Q: The target is a bacterial mRNA interferase toxin of the RelE/StbE family, from a type II toxin-antitoxin system: MLDIEYHNLFRKDYKKYLKNGFDSKLLDEVVLELRQQKSLDPKYKDHMLKGEWYPCRECHIKPNILLVYIVRNNTLWLLRLGSHSELF

The starting design is a 90-residue minibinder: QNVSMKELEEFIYDFSGTAIIYGADIKKLKELVDLLEEYKKNPSEESRRKLYRKLKELIESFSKKNPEIGREFEKIYKKYPEVRKAVESQ

Here is the predicted structure of the unmutated complex.
């Protein structure tokens, strides 16, 4: 199971989302699968980002809420959490 | 030098991921990725040289601003000695 690290930007994003009623269980489900290095269910639309975010990945926790992450050195890094317009 | 496209892509994957984690300027990473895509599309000595010169510039620039990033890049170089030789010859 991968180690987990939380980027400072993610901590800020998550705190904001929790304050506004985000259901943390939705994120916990996905993070557990990512830490186990499982392929995510297609509904999460997991894919590699391009350009300045290469080689980070994104997946849809909800249709309008994205998790940006990267796996390196046996560690899952959570980088950002937010809507497409907030992150891009 | 004799660096395969696969080996180069793996190096740049590791390099860019490390740079992002340590907070490097991601605008500069876009330039690098664009040059990689151009080299893949149109392999030539010119496109190769542009890519390797940009890579060298970024490794040196990021390492100067943050020695911890430089130590991580050294670990990546050890995995890809032929890429190291190519970058250092620029």

Where do they meet?

A: The site combines the target's strand residues Ile70, Arg72, Trp77 and Leu79 with loop residues His7 and Gly51 through Cys56. The binder's first helix spans strands and loop, while its second lies along Gly51 to Tyr54. Every structure and binding outcome here is computed, with nothing measured.

Q: Is the D14E candidate a better binder, a worse one, or equivalent?

A: About equivalent in the prediction, so the baseline stays. Asp14, on the binder's first helix, forms a salt bridge with target Arg72. The longer glutamate trades that for a backbone hydrogen bond to the same arginine, and binder Ile20 picks up target Leu79.

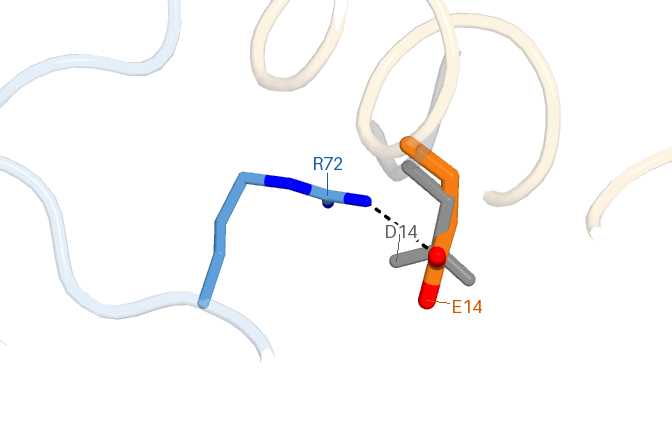
D14E beside target Arg72, with the old side chain gray, the new one orange and target residues blue. In every panel, a dashed line is a polar contact in that particular model; the description keeps to bonds found in a majority of the models.

Q: Is D14I an upgrade or a downgrade?

A: A predicted downgrade. No reliable bound structure emerges, but isoleucine cannot form the salt bridge to target Arg72. Since glutamate is tolerated, the negative charge probably matters.

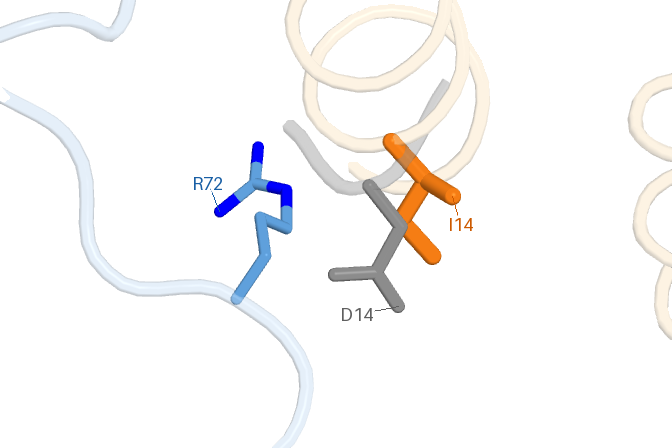
D14I beside target Arg72.

Q: What does Y13A do to affinity?

A: It raises predicted affinity and becomes the baseline. Alanine on the first helix still rests against target Tyr54 and Pro55, suggesting that the ring is unnecessary bulk. Binder Ile20 gains target Leu79, while binder Ser16 eases off Tyr54.

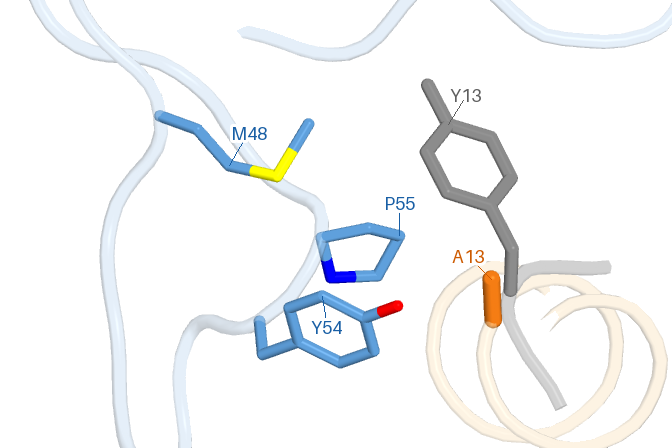
Y13A with target Met48, Tyr54 and Pro55.

Q: Is I21M+V33R tolerated without loss of affinity?

A: No, predicted affinity falls sharply. In the baseline, binder Ile21 nestles against target Ile70, Arg72 and Trp77, and Val33 on the second helix meets target Gly51 and Tyr54. Longer side chains may fit poorly, but the complex is too uncertain to inspect, and neither mutation can be blamed alone.

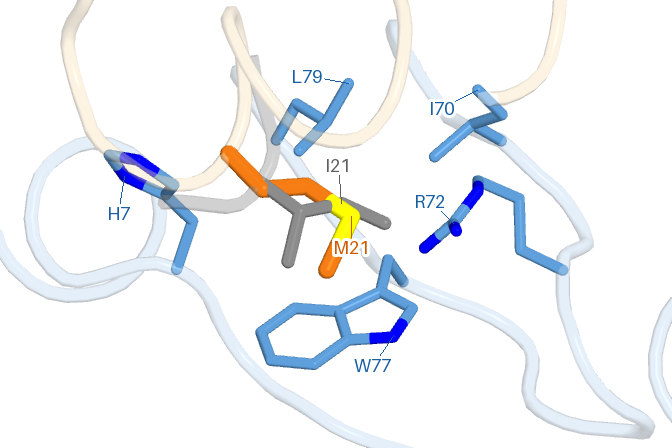
I21M with target His7, Ile70, Arg72, Trp77 and Leu79.

Q: Would you expect E9D+E10N to loosen or tighten the binder's hold?

A: It tightens the modelled hold, and both mutations join the baseline. On the first helix, Glu9 only grazes target Tyr54, whereas the shorter Asp9 hydrogen-bonds to it. Binder position 10 has no lasting target contact either way. The new bond is a plausible cause, though neither mutation is tested alone.

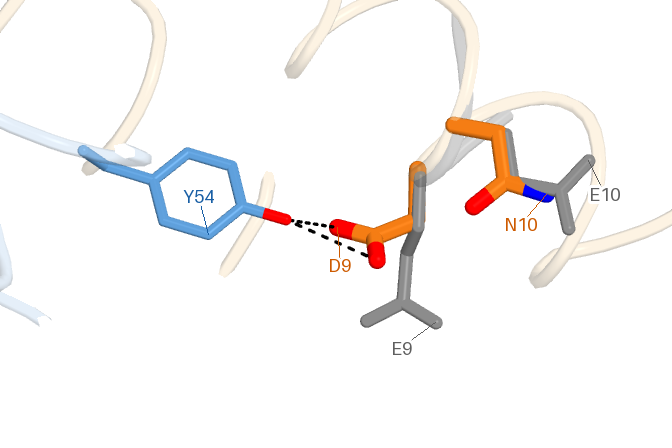
E9D+E10N with target Tyr54.

Q: Does I26F+V33A strengthen or weaken the complex?

A: It is predicted to weaken it. On the second helix, Phe26 keeps isoleucine's contacts with target Glu52 and Trp53, while Ala33 keeps target Gly51 but loses Tyr54. Binder Asp14 adds a backbone hydrogen bond to target Arg72. Either the lost packing or the bulky ring could be responsible.

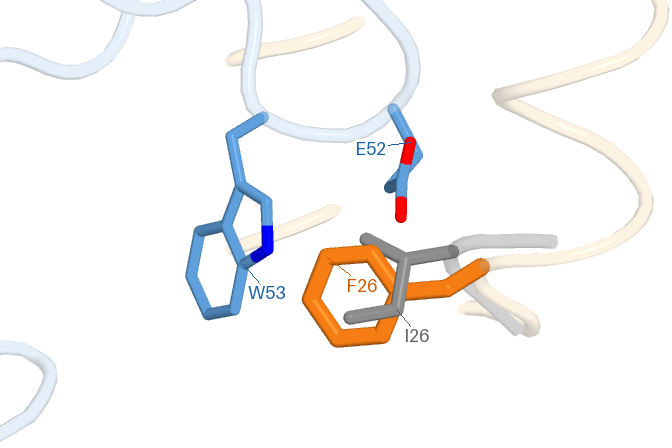
I26F with target Glu52 and Trp53.

Q: How does L29H rate: better, worse or equivalent?

A: Worse, by prediction. Leu29 on the second helix hardly reaches target Glu52. Histidine hydrogen-bonds to that residue's backbone and lies against it and Tyr54, and binder Asp14 gains a backbone bond to target Arg72. These added contacts do not explain the decline.

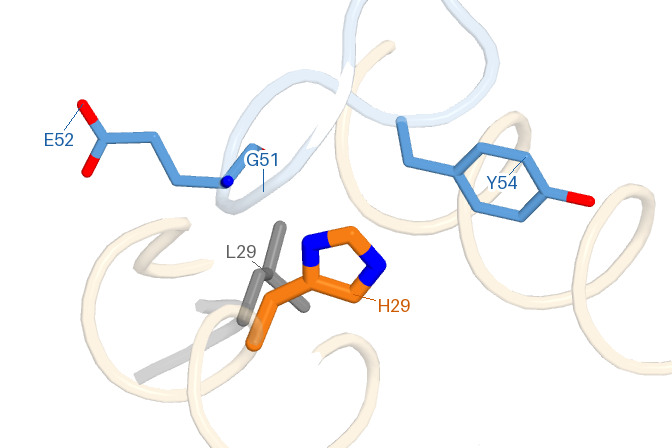
L29H with target Gly51, Glu52 and Tyr54.

Q: For binding, is S16W+G17V an upgrade or a downgrade?

A: A large predicted downgrade, with no dependable placement of the binder. On the first helix, Ser16 skims target Tyr54 and Pro55, and Gly17 skims target Pro55, Ile70 and Arg72. There may be too little room for one or both larger residues.

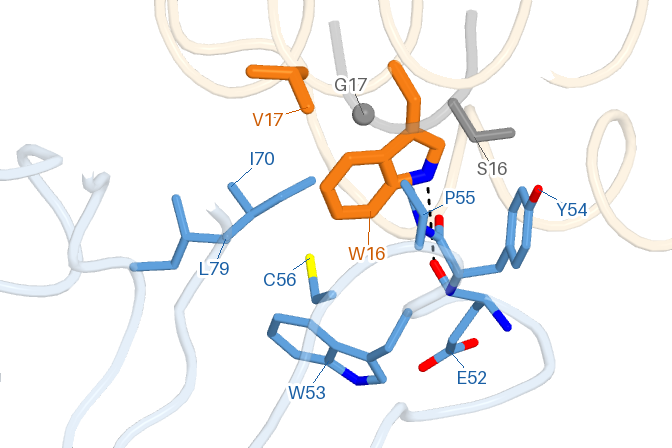
S16W+G17V with target Glu52 through Cys56, Ile70 and Leu79.

Q: How does I20L affect affinity?

A: It greatly reduces computed affinity. Ile20 on the first helix presses against target Trp53, Cys56 and Leu79. Leucine retains only Trp53 of these, though a backbone hydrogen bond to target His7 survives. The two side chains are isomers, so branching appears to matter.

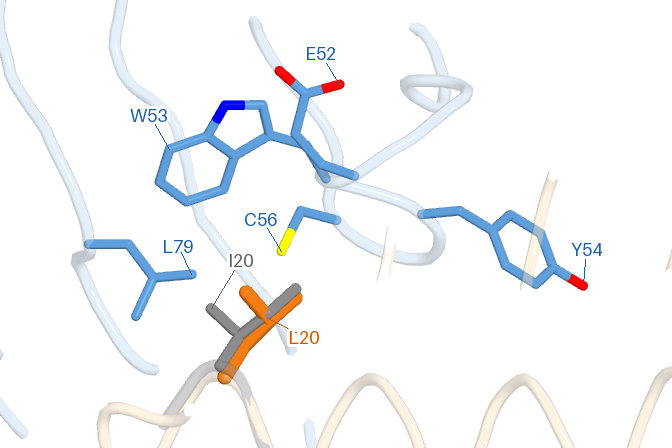
I20L with target Glu52, Trp53, Tyr54, Cys56 and Leu79.

Q: Can the binder take I21Y without losing affinity?

A: No, the predicted loss is large, and the bound arrangement becomes uncertain. Binder Ile21 has a backbone hydrogen bond to target His7 and sits against Ile70, Arg72 and Trp77 on the target's strands. That patch probably suits a compact hydrophobic group better than a long, polar-tipped ring.

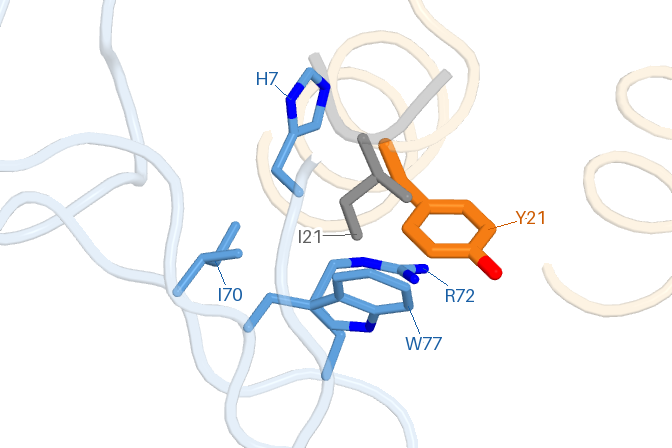
I21Y with target His7, Ile70, Arg72 and Trp77.

Q: Would I26R loosen or tighten the hold?

A: It tightens the predicted hold greatly and enters the baseline. Like isoleucine, arginine lies against target Glu52 and Trp53, while binder Ile20 loses target Leu79. The contacts alone do not explain the gain. A positive charge may suit the acidic and aromatic neighbours, although no salt bridge appears.

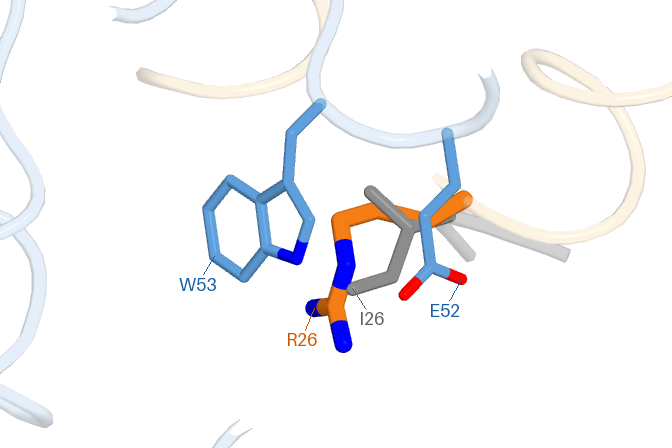
I26R with target Glu52 and Trp53.

Q: Does R26Y strengthen or weaken the complex?

A: It weakens the modelled complex markedly. Tyrosine still meets target Glu52 and Trp53, which suggests that arginine's charge is what is missed. The backbone bond to target His7 shifts from binder Ile21 to Ile20, which also regains target Leu79, and binder Lys30 loses target Gly51.

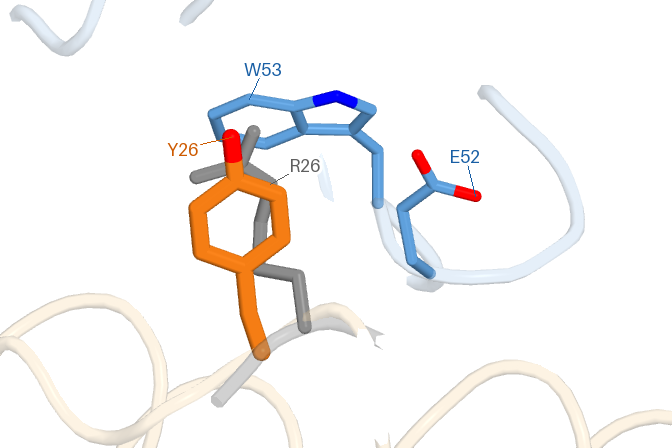
R26Y with target Glu52 and Trp53.

Q: Is the I20M+V33N candidate better, worse or equivalent?

A: Far worse in the prediction. Binder Met20 keeps target Trp53 and Cys56, and binder Asn33 keeps target Gly51 and Tyr54, adding a hydrogen bond to the glycine's backbone. The contacts offer no explanation; lost branching at 20 or added polarity at 33 might contribute.

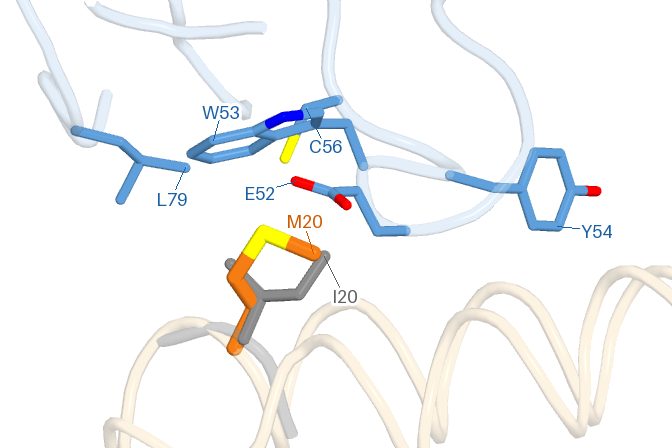
I20M with target Glu52, Trp53, Tyr54, Cys56 and Leu79.

Q: Is A13V a step up or a step down?

A: A predicted step down. Valine touches target Tyr54 and Pro55 just as alanine does. Its extra methyl groups find no new partner and may crowd the loop.

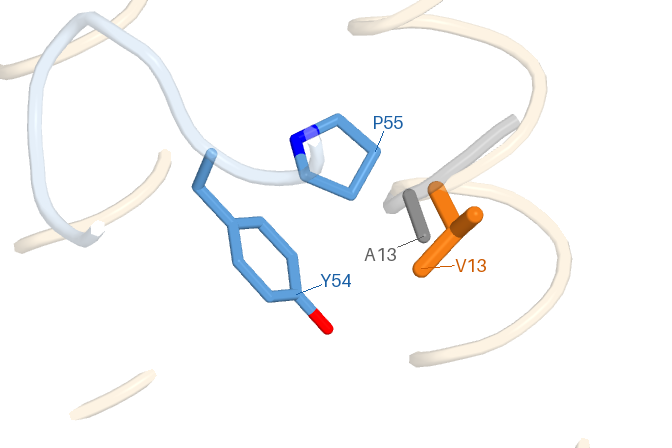
A13V with target Tyr54 and Pro55.

Q: What happens to affinity with R26E+L29F?

A: It is expected to drop steeply, and no trustworthy complex emerges. Glutamate in place of binder Arg26 could repel target Glu52, while phenylalanine adds bulk where binder Leu29 only brushes that residue. Their effects cannot be separated.

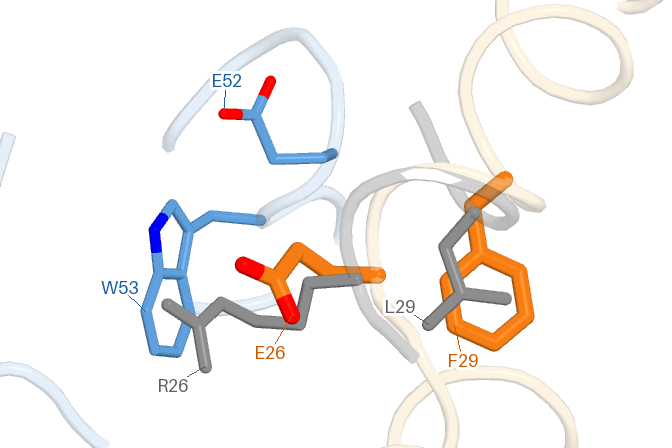
R26E+L29F with target Glu52 and Trp53.

Q: Is S16M tolerated with affinity intact?

A: No, predicted affinity falls. Binder Ser16 only skims target Tyr54 and Pro55, whereas methionine leans on target Glu52 and Tyr54. Binder Lys30 loses target Gly51, so the larger side chain may disturb how the loop sits.

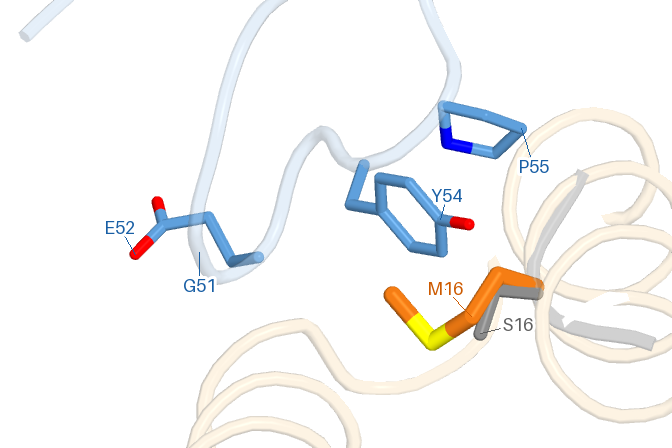
S16M with target Gly51, Glu52, Tyr54 and Pro55.

Q: Would you expect a looser or tighter hold from R26V+V33Y?

A: Looser, as modelled. Binder Val26 keeps target Glu52 and Trp53, and binder Tyr33 reaches target Lys50 as well as Gly51 and Tyr54. Binder Ile20 regains target Leu79 and its backbone bond to His7, while binder Lys30 loses Gly51. Removing the positive charge may hurt, but the pair obscures each mutation's share.

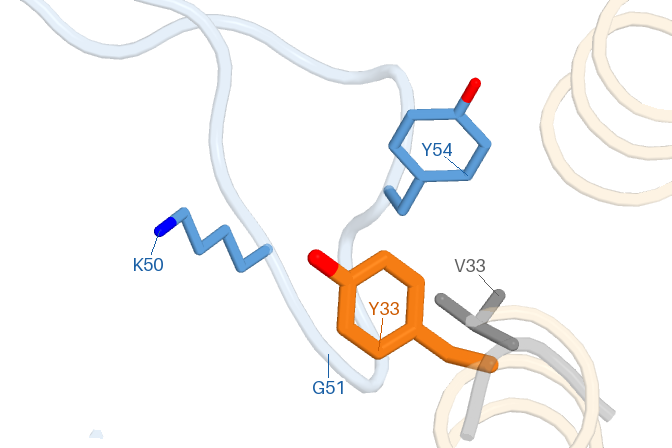
V33Y with target Lys50, Gly51 and Tyr54.

Q: Does V33Q make the complex stronger or weaker?

A: Weaker, by prediction. Glutamine meets target Gly51 and Tyr54 as valine does, so the contacts give no reason. A compact nonpolar group may simply suit that surface better than a flexible amide.

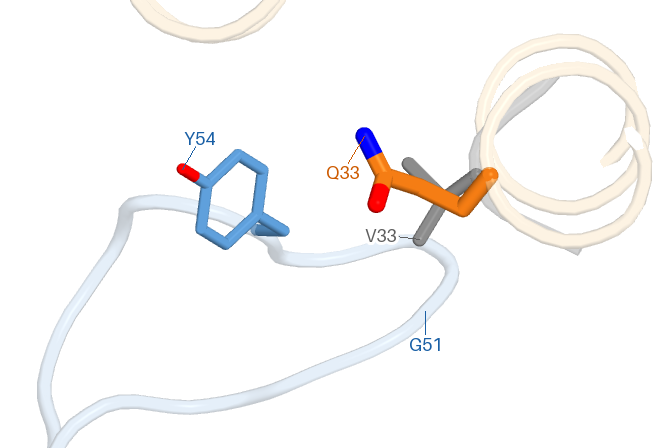
V33Q with target Gly51 and Tyr54.

Q: Does A13Y give a better, worse or equivalent binder?

A: A far worse one, as predicted. Tyrosine keeps target Tyr54 and Pro55 and adds Met48. However, binder Asp9 and Ile21 lose their hydrogen bonds to target Tyr54 and His7, respectively, and binder Val33 loses target Gly51. The ring seems to push the surrounding interface out of place.

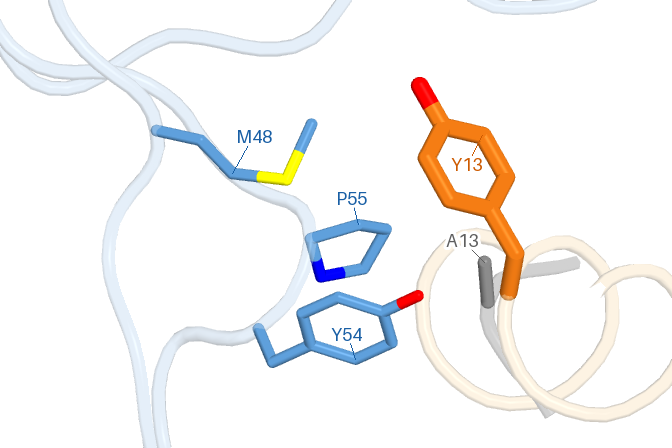
A13Y with target Met48, Tyr54 and Pro55.

Q: Which candidate is best overall?

A: The one carrying E9D+E10N+Y13A+I26R, which has a confidently modelled interface and is predicted to bind far better than the start: QNVSMKELDNFIADFSGTAIIYGADRKKLKELVDLLEEYKKNPSEESRRKLYRKLKELIESFSKKNPEIGREFEKIYKKYPEVRKAVESQ

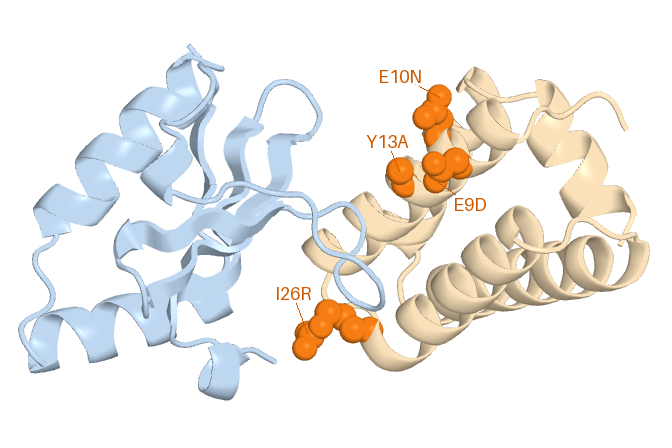
The whole final complex, with the target pale blue, the binder pale orange and side chains that differ from the start as orange spheres.

Q: What does this target want from a binder?

A: On the first helix, the predictions favor isoleucine at 20, against target Trp53 and Cys56, and at 21, against target Ile70, Arg72 and Trp77. They favor an acid at 14 for target Arg72, which also hydrogen-bonds to binder Thr18. Facing target Tyr54 and Pro55, small residues do best: alanine at 13, serine at 16 and perhaps glycine at 17. Binder Asp9, tested only alongside Asn10, adds a hydrogen bond to that tyrosine.

On the second helix, they favor arginine at 26 beside target Glu52 and Trp53, and valine at 33 against target Gly51 and Tyr54, with binder Lys30 lying along the same loop. They disfavor extra bulk at 13 and 16, reshaping either isoleucine, removing the charge at 14 or 26, histidine at 29 and glutamine at 33. Extra contacts alone are a poor guide to predicted affinity; fit and charge appear to count for more.